Biochemist: The target is a polyketide cyclase from Sphingomonas, possibly just one domain of it. Its sequence is: MRQLATTIDTRASVGEVWTILSDFAAYRNWHPLVAMHGEAVFNATLTIEPTALRPGPGNPMIPARVVWYVPVELIGWRLGIRRLLWIDETYRVIALADGAQVLHEVQFSGLLARPTQMLIRRRVMLYLERTDQALQDRLPKGEDPVAPASSLHGTSGESWRQVGRKRF

The starting nanobody, numbered sequentially rather than by an antibody scheme, is: QVQLVESGGGLVQAGGTLKLSCAASGSIDSEKLMAWYRQAPGKQRELVASIFFSDSTYYADSVKGRFTISKDNAENTLYLRMNSLKPEDTAVYYCKAIISSDDTQEAYWGQGTQVTVSS

The predicted pose of the binder on its target:
Amino acid sequence: MRQLATTIDTRASVGEVWTILSDFAAYRNWHPLVAMHGEAVFNATLTIEPTALRPGPGNPMIPARVVWYVPVELIGWRLGIRRLLWIDETYRVIALADGAQVLHEVQFSGLLARPTQMLIRRRVMLYLERTDQALQDRLPKGEDPVAPASSLHGTSGESWRQVGRKRF
Amino acid sequence: QVQLVESGGGLVQAGGTLKLSCAASGSIDSEKLMAWYRQAPGKQRELVASIFFSDSTYYADSVKGRFTISKDNAENTLYLRMNSLKPEDTAVYYCKAIISSDDTQEAYWGQGTQVTVSS
């Protein structure tokens, strides 16, 4: 089954990445498509508010639950109906020698998993890519101790944008 | 609890193939994330590949296209098939499982199996 996942690399520390990912209340400040209502605690209930569609009041609120939570390593939530369709969105933070890698995945399970994945796969990949770009823009830039090589400066942001490239 | 036992490591020449196994025993729910990590001498432990209960997989760039992660749910066994092995793949390989139950989520590690790739 083809993976619905993206990766980005950052010079930000694992802790810096985790602070952003686990602060659900601040998602509306950086996430392009949703706001999150609830706490990053295992088994906690959440409400996900779509924000990208600028319609007025009455936007649908989507119930979810935190079903993946290993501090500083893994956070994720699930929406859908037991046995019929679960959609899990997860972030994993993986230490690198000089920063962190963020693995961002969406998983489908249940009776309708395959047809749903086939139907919305492209939209999910676009969602992951937009979210990752916004996360990368929110993350602190890595530190170069000096006016980094001129190629790097005009450049701190440029280097990190390339590190966030997708592979699939 | 859950115990993880790796096997299948050994010495192999560059270009060779190995298949690692990780047998899980104990109480296991169906909702799990299983992974292979490796640690080379003098380096940090790194994620190699992972698989969710949903069969969603991830591979590190350094192994993509050469390694295949798989699972056998009936046997509670995780596999890593490693093709086109390189000396840089030399490491201790660890199995990890994150298993969810009603009230908790727990991480378990195996003891590791050595893989040595000679040129």

Where does it sit?

Structural biologist: Mostly against target strands carrying W68, R92, E105 and Q107. Every structure and outcome here comes from computation, not measurement. Each candidate mutates the reference, the best design so far.

Biochemist: Is it true that S56W would leave binding unaffected?

Structural biologist: No, predicted binding drops sharply. This CDR2 serine hydrogen-bonds to target E105 and touches Q107. Tryptophan instead lies against target Q3, L103 and E105 without that bond, suggesting that the spot suits something small and polar.

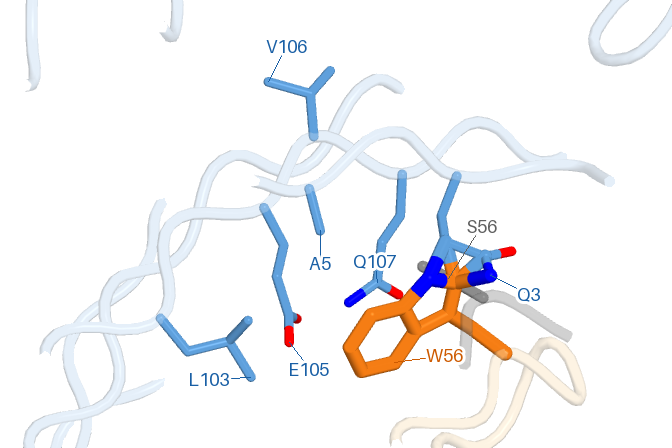
S56W near target Q3, L103, E105 and Q107, with the old side chain gray, the new one orange and target residues blue. Dashes in these pictures mark polar contacts in a single prediction; the text counts only contacts that most of the models share.

Biochemist: Does E31D+S54T hold onto the target as well as before?

Structural biologist: Yes, and better in the model, so it becomes the reference. In CDR1, the shorter D31 keeps the salt bridge to target R78 but leaves W86. In CDR2, T54 keeps the hydrogen bond to target Q107, and nearby T57 gains one to target Q3. Neither mutation can be credited alone.

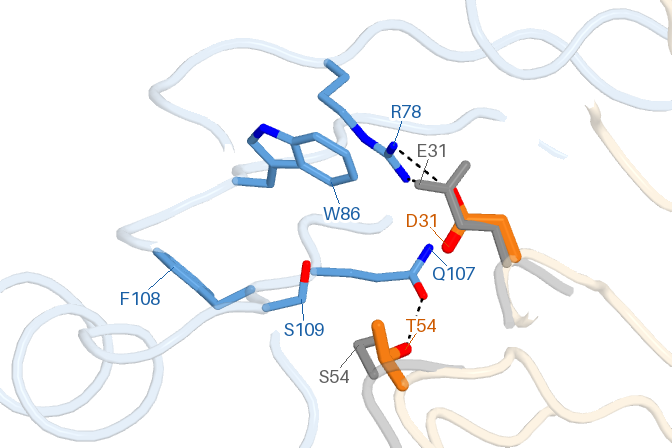
E31D+S54T with target R78, W86 and Q107.

Biochemist: Suppose we introduce S50W. What happens?

Structural biologist: Predicted binding decreases greatly. The CDR2 serine's hydrogen bond to target R92 gives way to ring contacts with E73, R92 and I94. The nanobody shifts, and its T54 loses target Q107. There is probably too little room for the ring.

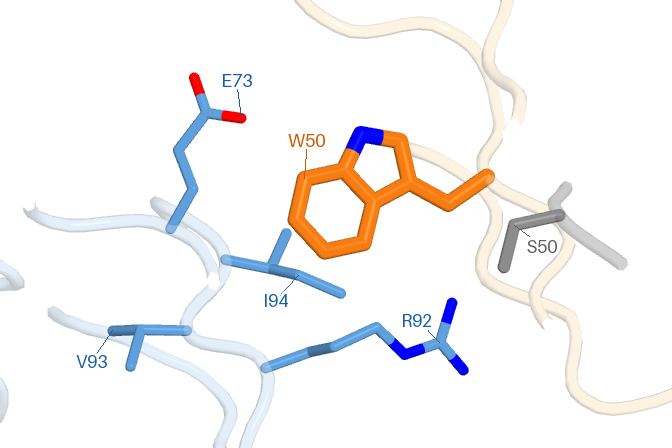
S50W beside target E73, R92 and I94.

Biochemist: Does F52W favour or disfavour binding?

Structural biologist: It favours predicted binding and joins the reference. Phenylalanine at this CDR2 position touches target W68 and Q107. Tryptophan keeps both, reaches L74 and T90, and hydrogen-bonds to E105. Its broader ring and NH donor seem to suit this partly polar patch.

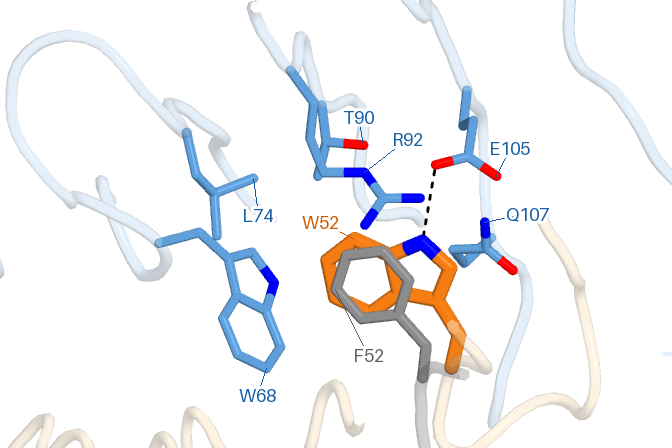
F52W among target W68, L74, T90, E105 and Q107.

Biochemist: Is S100R worth synthesizing for tighter binding?

Structural biologist: Likely yes: predicted binding improves, and it is carried forward. Like serine, this CDR3 arginine bonds to the backbone of target V67 and touches W68, but it also packs against V67. Elsewhere, binder K96, D103 and Q105 gain hydrogen bonds to the target's C-terminal backbone. These additions may outweigh having a positive charge near target R78.

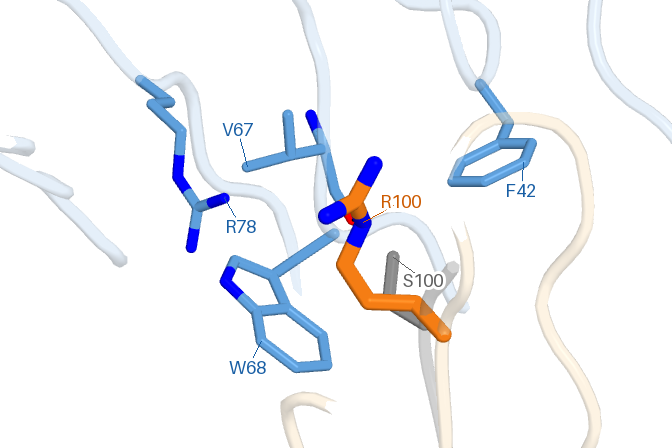
S100R near target V67, W68 and R78, with the old binder laid onto the new pose.

Biochemist: Is D31L+K32N deleterious?

Structural biologist: Yes, strongly so in the prediction. Binder D31 touches target W68 and pairs with R78, whereas leucine finds no stable partner. Its CDR1 neighbour goes from grazing target W68 to resting on it, and the pose moves. The lost salt bridge is a plausible cause, though the mutations aren't separated.

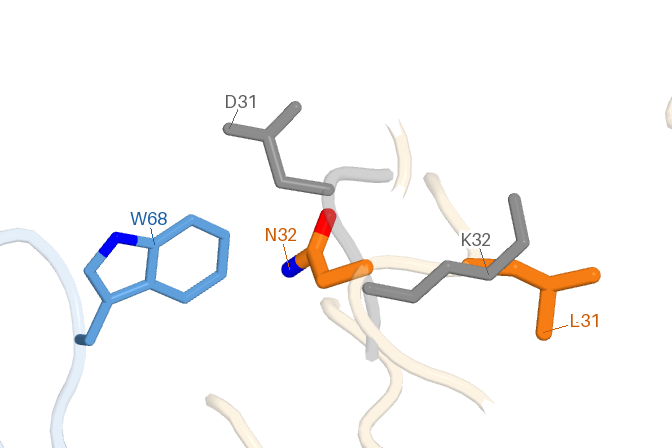
D31L+K32N near target W68, with the old binder laid onto the new pose.

Biochemist: Would D31W leave binding unaffected?

Structural biologist: No, predicted binding falls steeply. The model cannot place this candidate reliably, so its contacts are unknown. Tryptophan cannot replace aspartate's charge pairing with target R78, which suggests that an acid matters here.

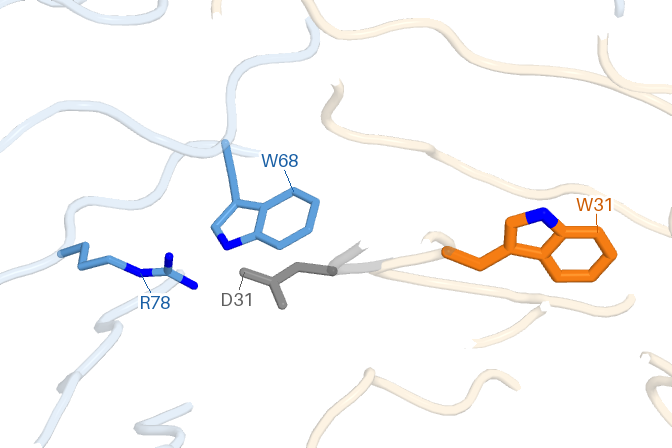
D31W near target W68 and R78, with the variant laid onto the earlier design's pose.

Biochemist: Does T54K+D103S hold on as well as the reference?

Structural biologist: No, it is predicted to hold far less well. Lysine loses threonine's hydrogen bond to target Q107 and makes no lasting contact. In CDR3, position 103 gives up its backbone bond with target G164 and only brushes F42 and N43. Either loss could contribute.

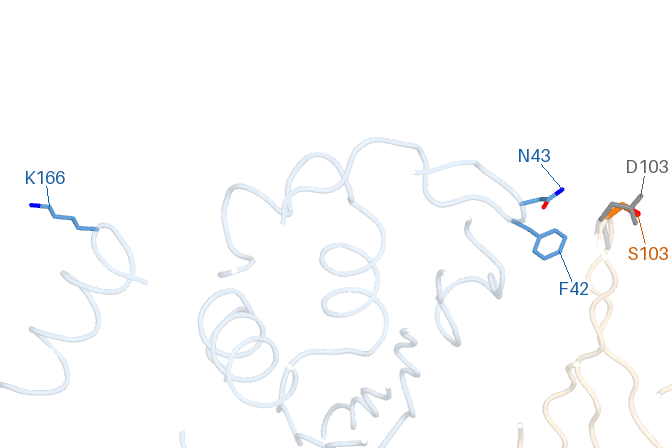
D103S with target F42, N43 and K166.

Biochemist: What happens with S50E+D55E?

Structural biologist: Predicted binding decreases greatly. Binder E50 replaces a hydrogen bond with a salt bridge to target R92, while position 55 in CDR2 loses its faint contact with target Q3. However, binder Y37 and W52 lose their bonds to target E73 and E105. As with tryptophan, a larger residue at 50 may disturb its neighbours, though D55E could share the blame.

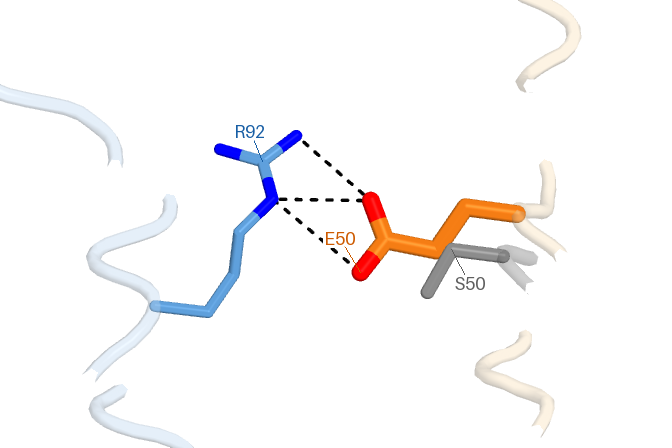
S50E beside target R92.

Biochemist: Comment on whether Y58N+I98F favours binding.

Structural biologist: It disfavours predicted binding. In CDR2, Y58 covers target I94 and L103 and hydrogen-bonds to Q101; asparagine retains only L103. In CDR3, F98 adds target E73 and L74 to isoleucine's contacts with W68 and V70. Losing tyrosine's reach may outweigh that gain, or phenylalanine may itself crowd the site.

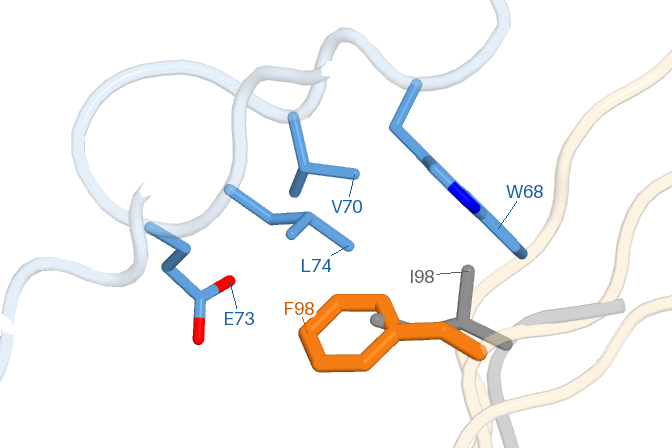
I98F among target W68, V70, E73 and L74.

Biochemist: Is F53P+Y108G worth making?

Structural biologist: No, it is expected to bind much worse. Proline at CDR2 position 53 still touches target W68, and glycine in CDR3 loses only a marginal contact with target S159. Yet the pose shifts, and binder D31 parts from target R78. Both mutations could alter loop shape.

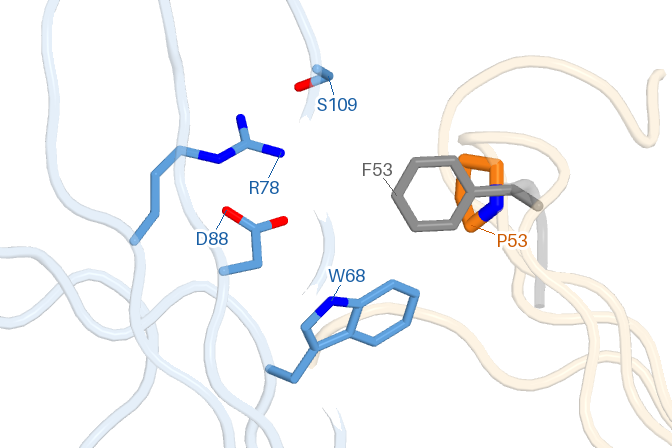
F53P near target W68, R78, D88 and S109.

Biochemist: Is F53W deleterious?

Structural biologist: No, it is predicted to be neutral, so the reference stands. Tryptophan keeps phenylalanine's contact with target W68 and adds S109, while binder S56 and D102 lose polar links to target E105 and R82. Either ring appears acceptable.

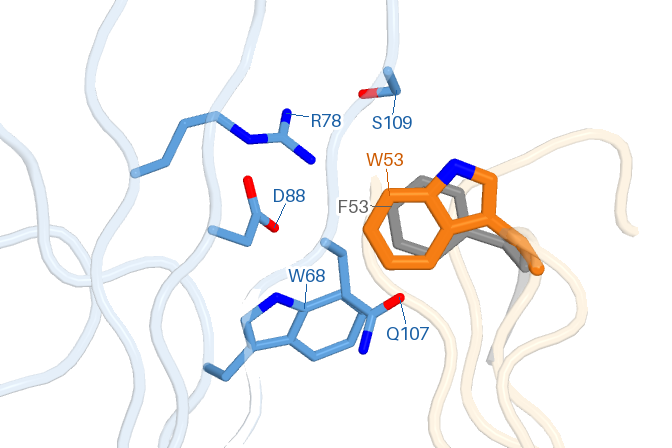
F53W near target W68, Q107 and S109.

Biochemist: Is it true that R100P+Q105L would leave binding unaffected?

Structural biologist: No, predicted binding drops. Proline loses arginine's hold on target V67 and W68. Also in CDR3, leucine keeps glutamine's contact with target F42, but trades hydrogen bonds to the Y69 and Q162 backbone for packing on W68 and Y69. This candidate alone cannot say which change matters.

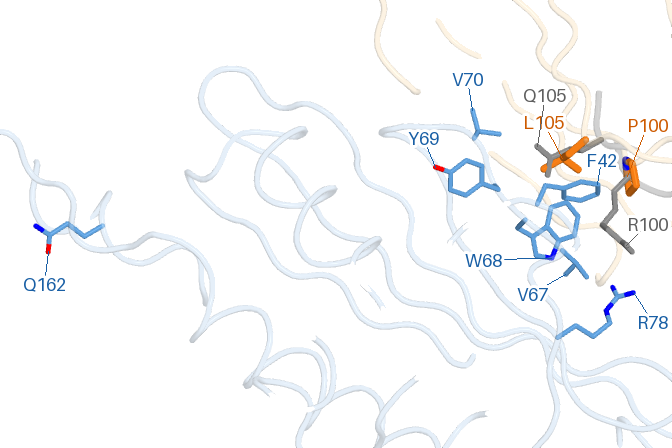
R100P+Q105L with target F42, V67, W68, Y69 and Q162.

Biochemist: Does Q105L by itself hold on as well as the reference?

Structural biologist: Yes, about as well in the model, though it isn't kept. Leucine makes the same trade, and its packing on target F42, W68 and Y69 apparently compensates for the lost bonds. That points to R100P as the cause of the preceding drop.

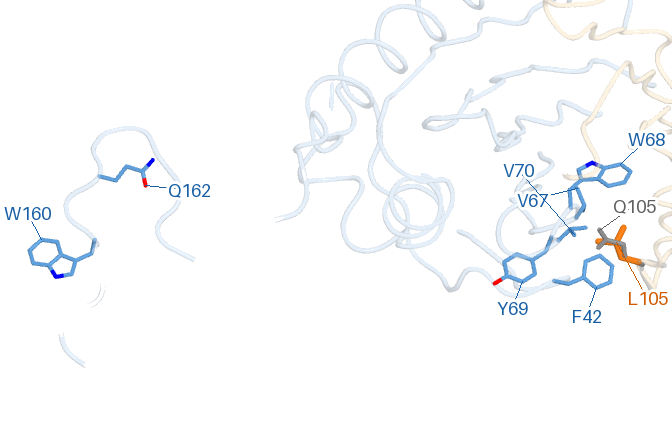
Q105L with target F42, W68, Y69 and Q162.

Biochemist: And if we introduce D31E+E106D?

Structural biologist: Predicted binding stays put, as does the reference. Glutamate at 31 preserves the contacts with target W68 and R78. In CDR3, the shorter D106 loses its salt bridge and packing with target R161, and several bonds to the target's C-terminal backbone disappear. The contacts don't explain why this costs so little.

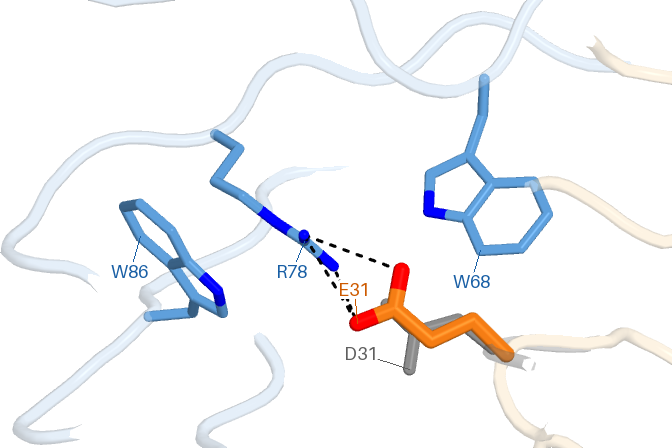
D31E near target W68, R78 and W86.

Biochemist: Which design is best overall?

Structural biologist: The one carrying E31D+F52W+S54T+S100R, which is predicted to bind far better than the start, with a confidently modelled interface. Its sequence is: QVQLVESGGGLVQAGGTLKLSCAASGSIDSDKLMAWYRQAPGKQRELVASIWFTDSTYYADSVKGRFTISKDNAENTLYLRMNSLKPEDTAVYYCKAIIRSDDTQEAYWGQGTQVTVSS

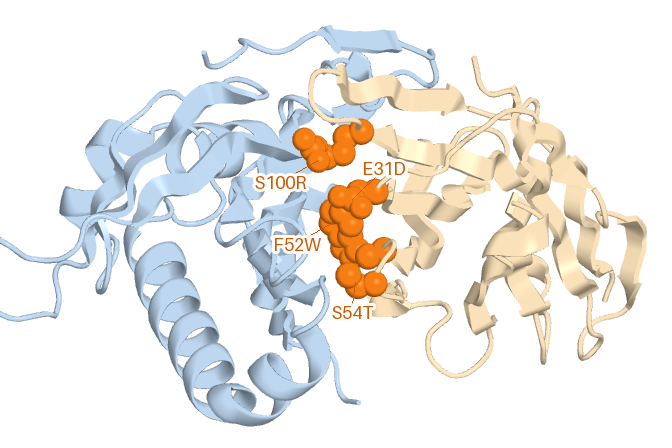
The final complex, target pale blue and binder pale orange, with side chains that differ from the start as orange spheres.

Biochemist: So what does this target want from a binder?

Structural biologist: The predictions favour surrounding target W68 with binder W52, an aromatic at 53, I98 and R100, with W52 also donating a hydrogen bond to target E105. They favour an acid at binder 31 facing target R78, and small hydroxyl side chains at 50, 54 and 56 facing target R92, Q107 and E105. Binder Y58 covers target I94 and L103, though it is never changed alone. Binder position 105 accepts glutamine or leucine, and CDR3's contacts with the target's C-terminal segment look more dispensable.

They argue against bulk at binder 50 or 56, a hydrophobic residue at 31 and proline at 100. Lysine at 54 and proline at 53 are also suspect, although each appears only in a pair.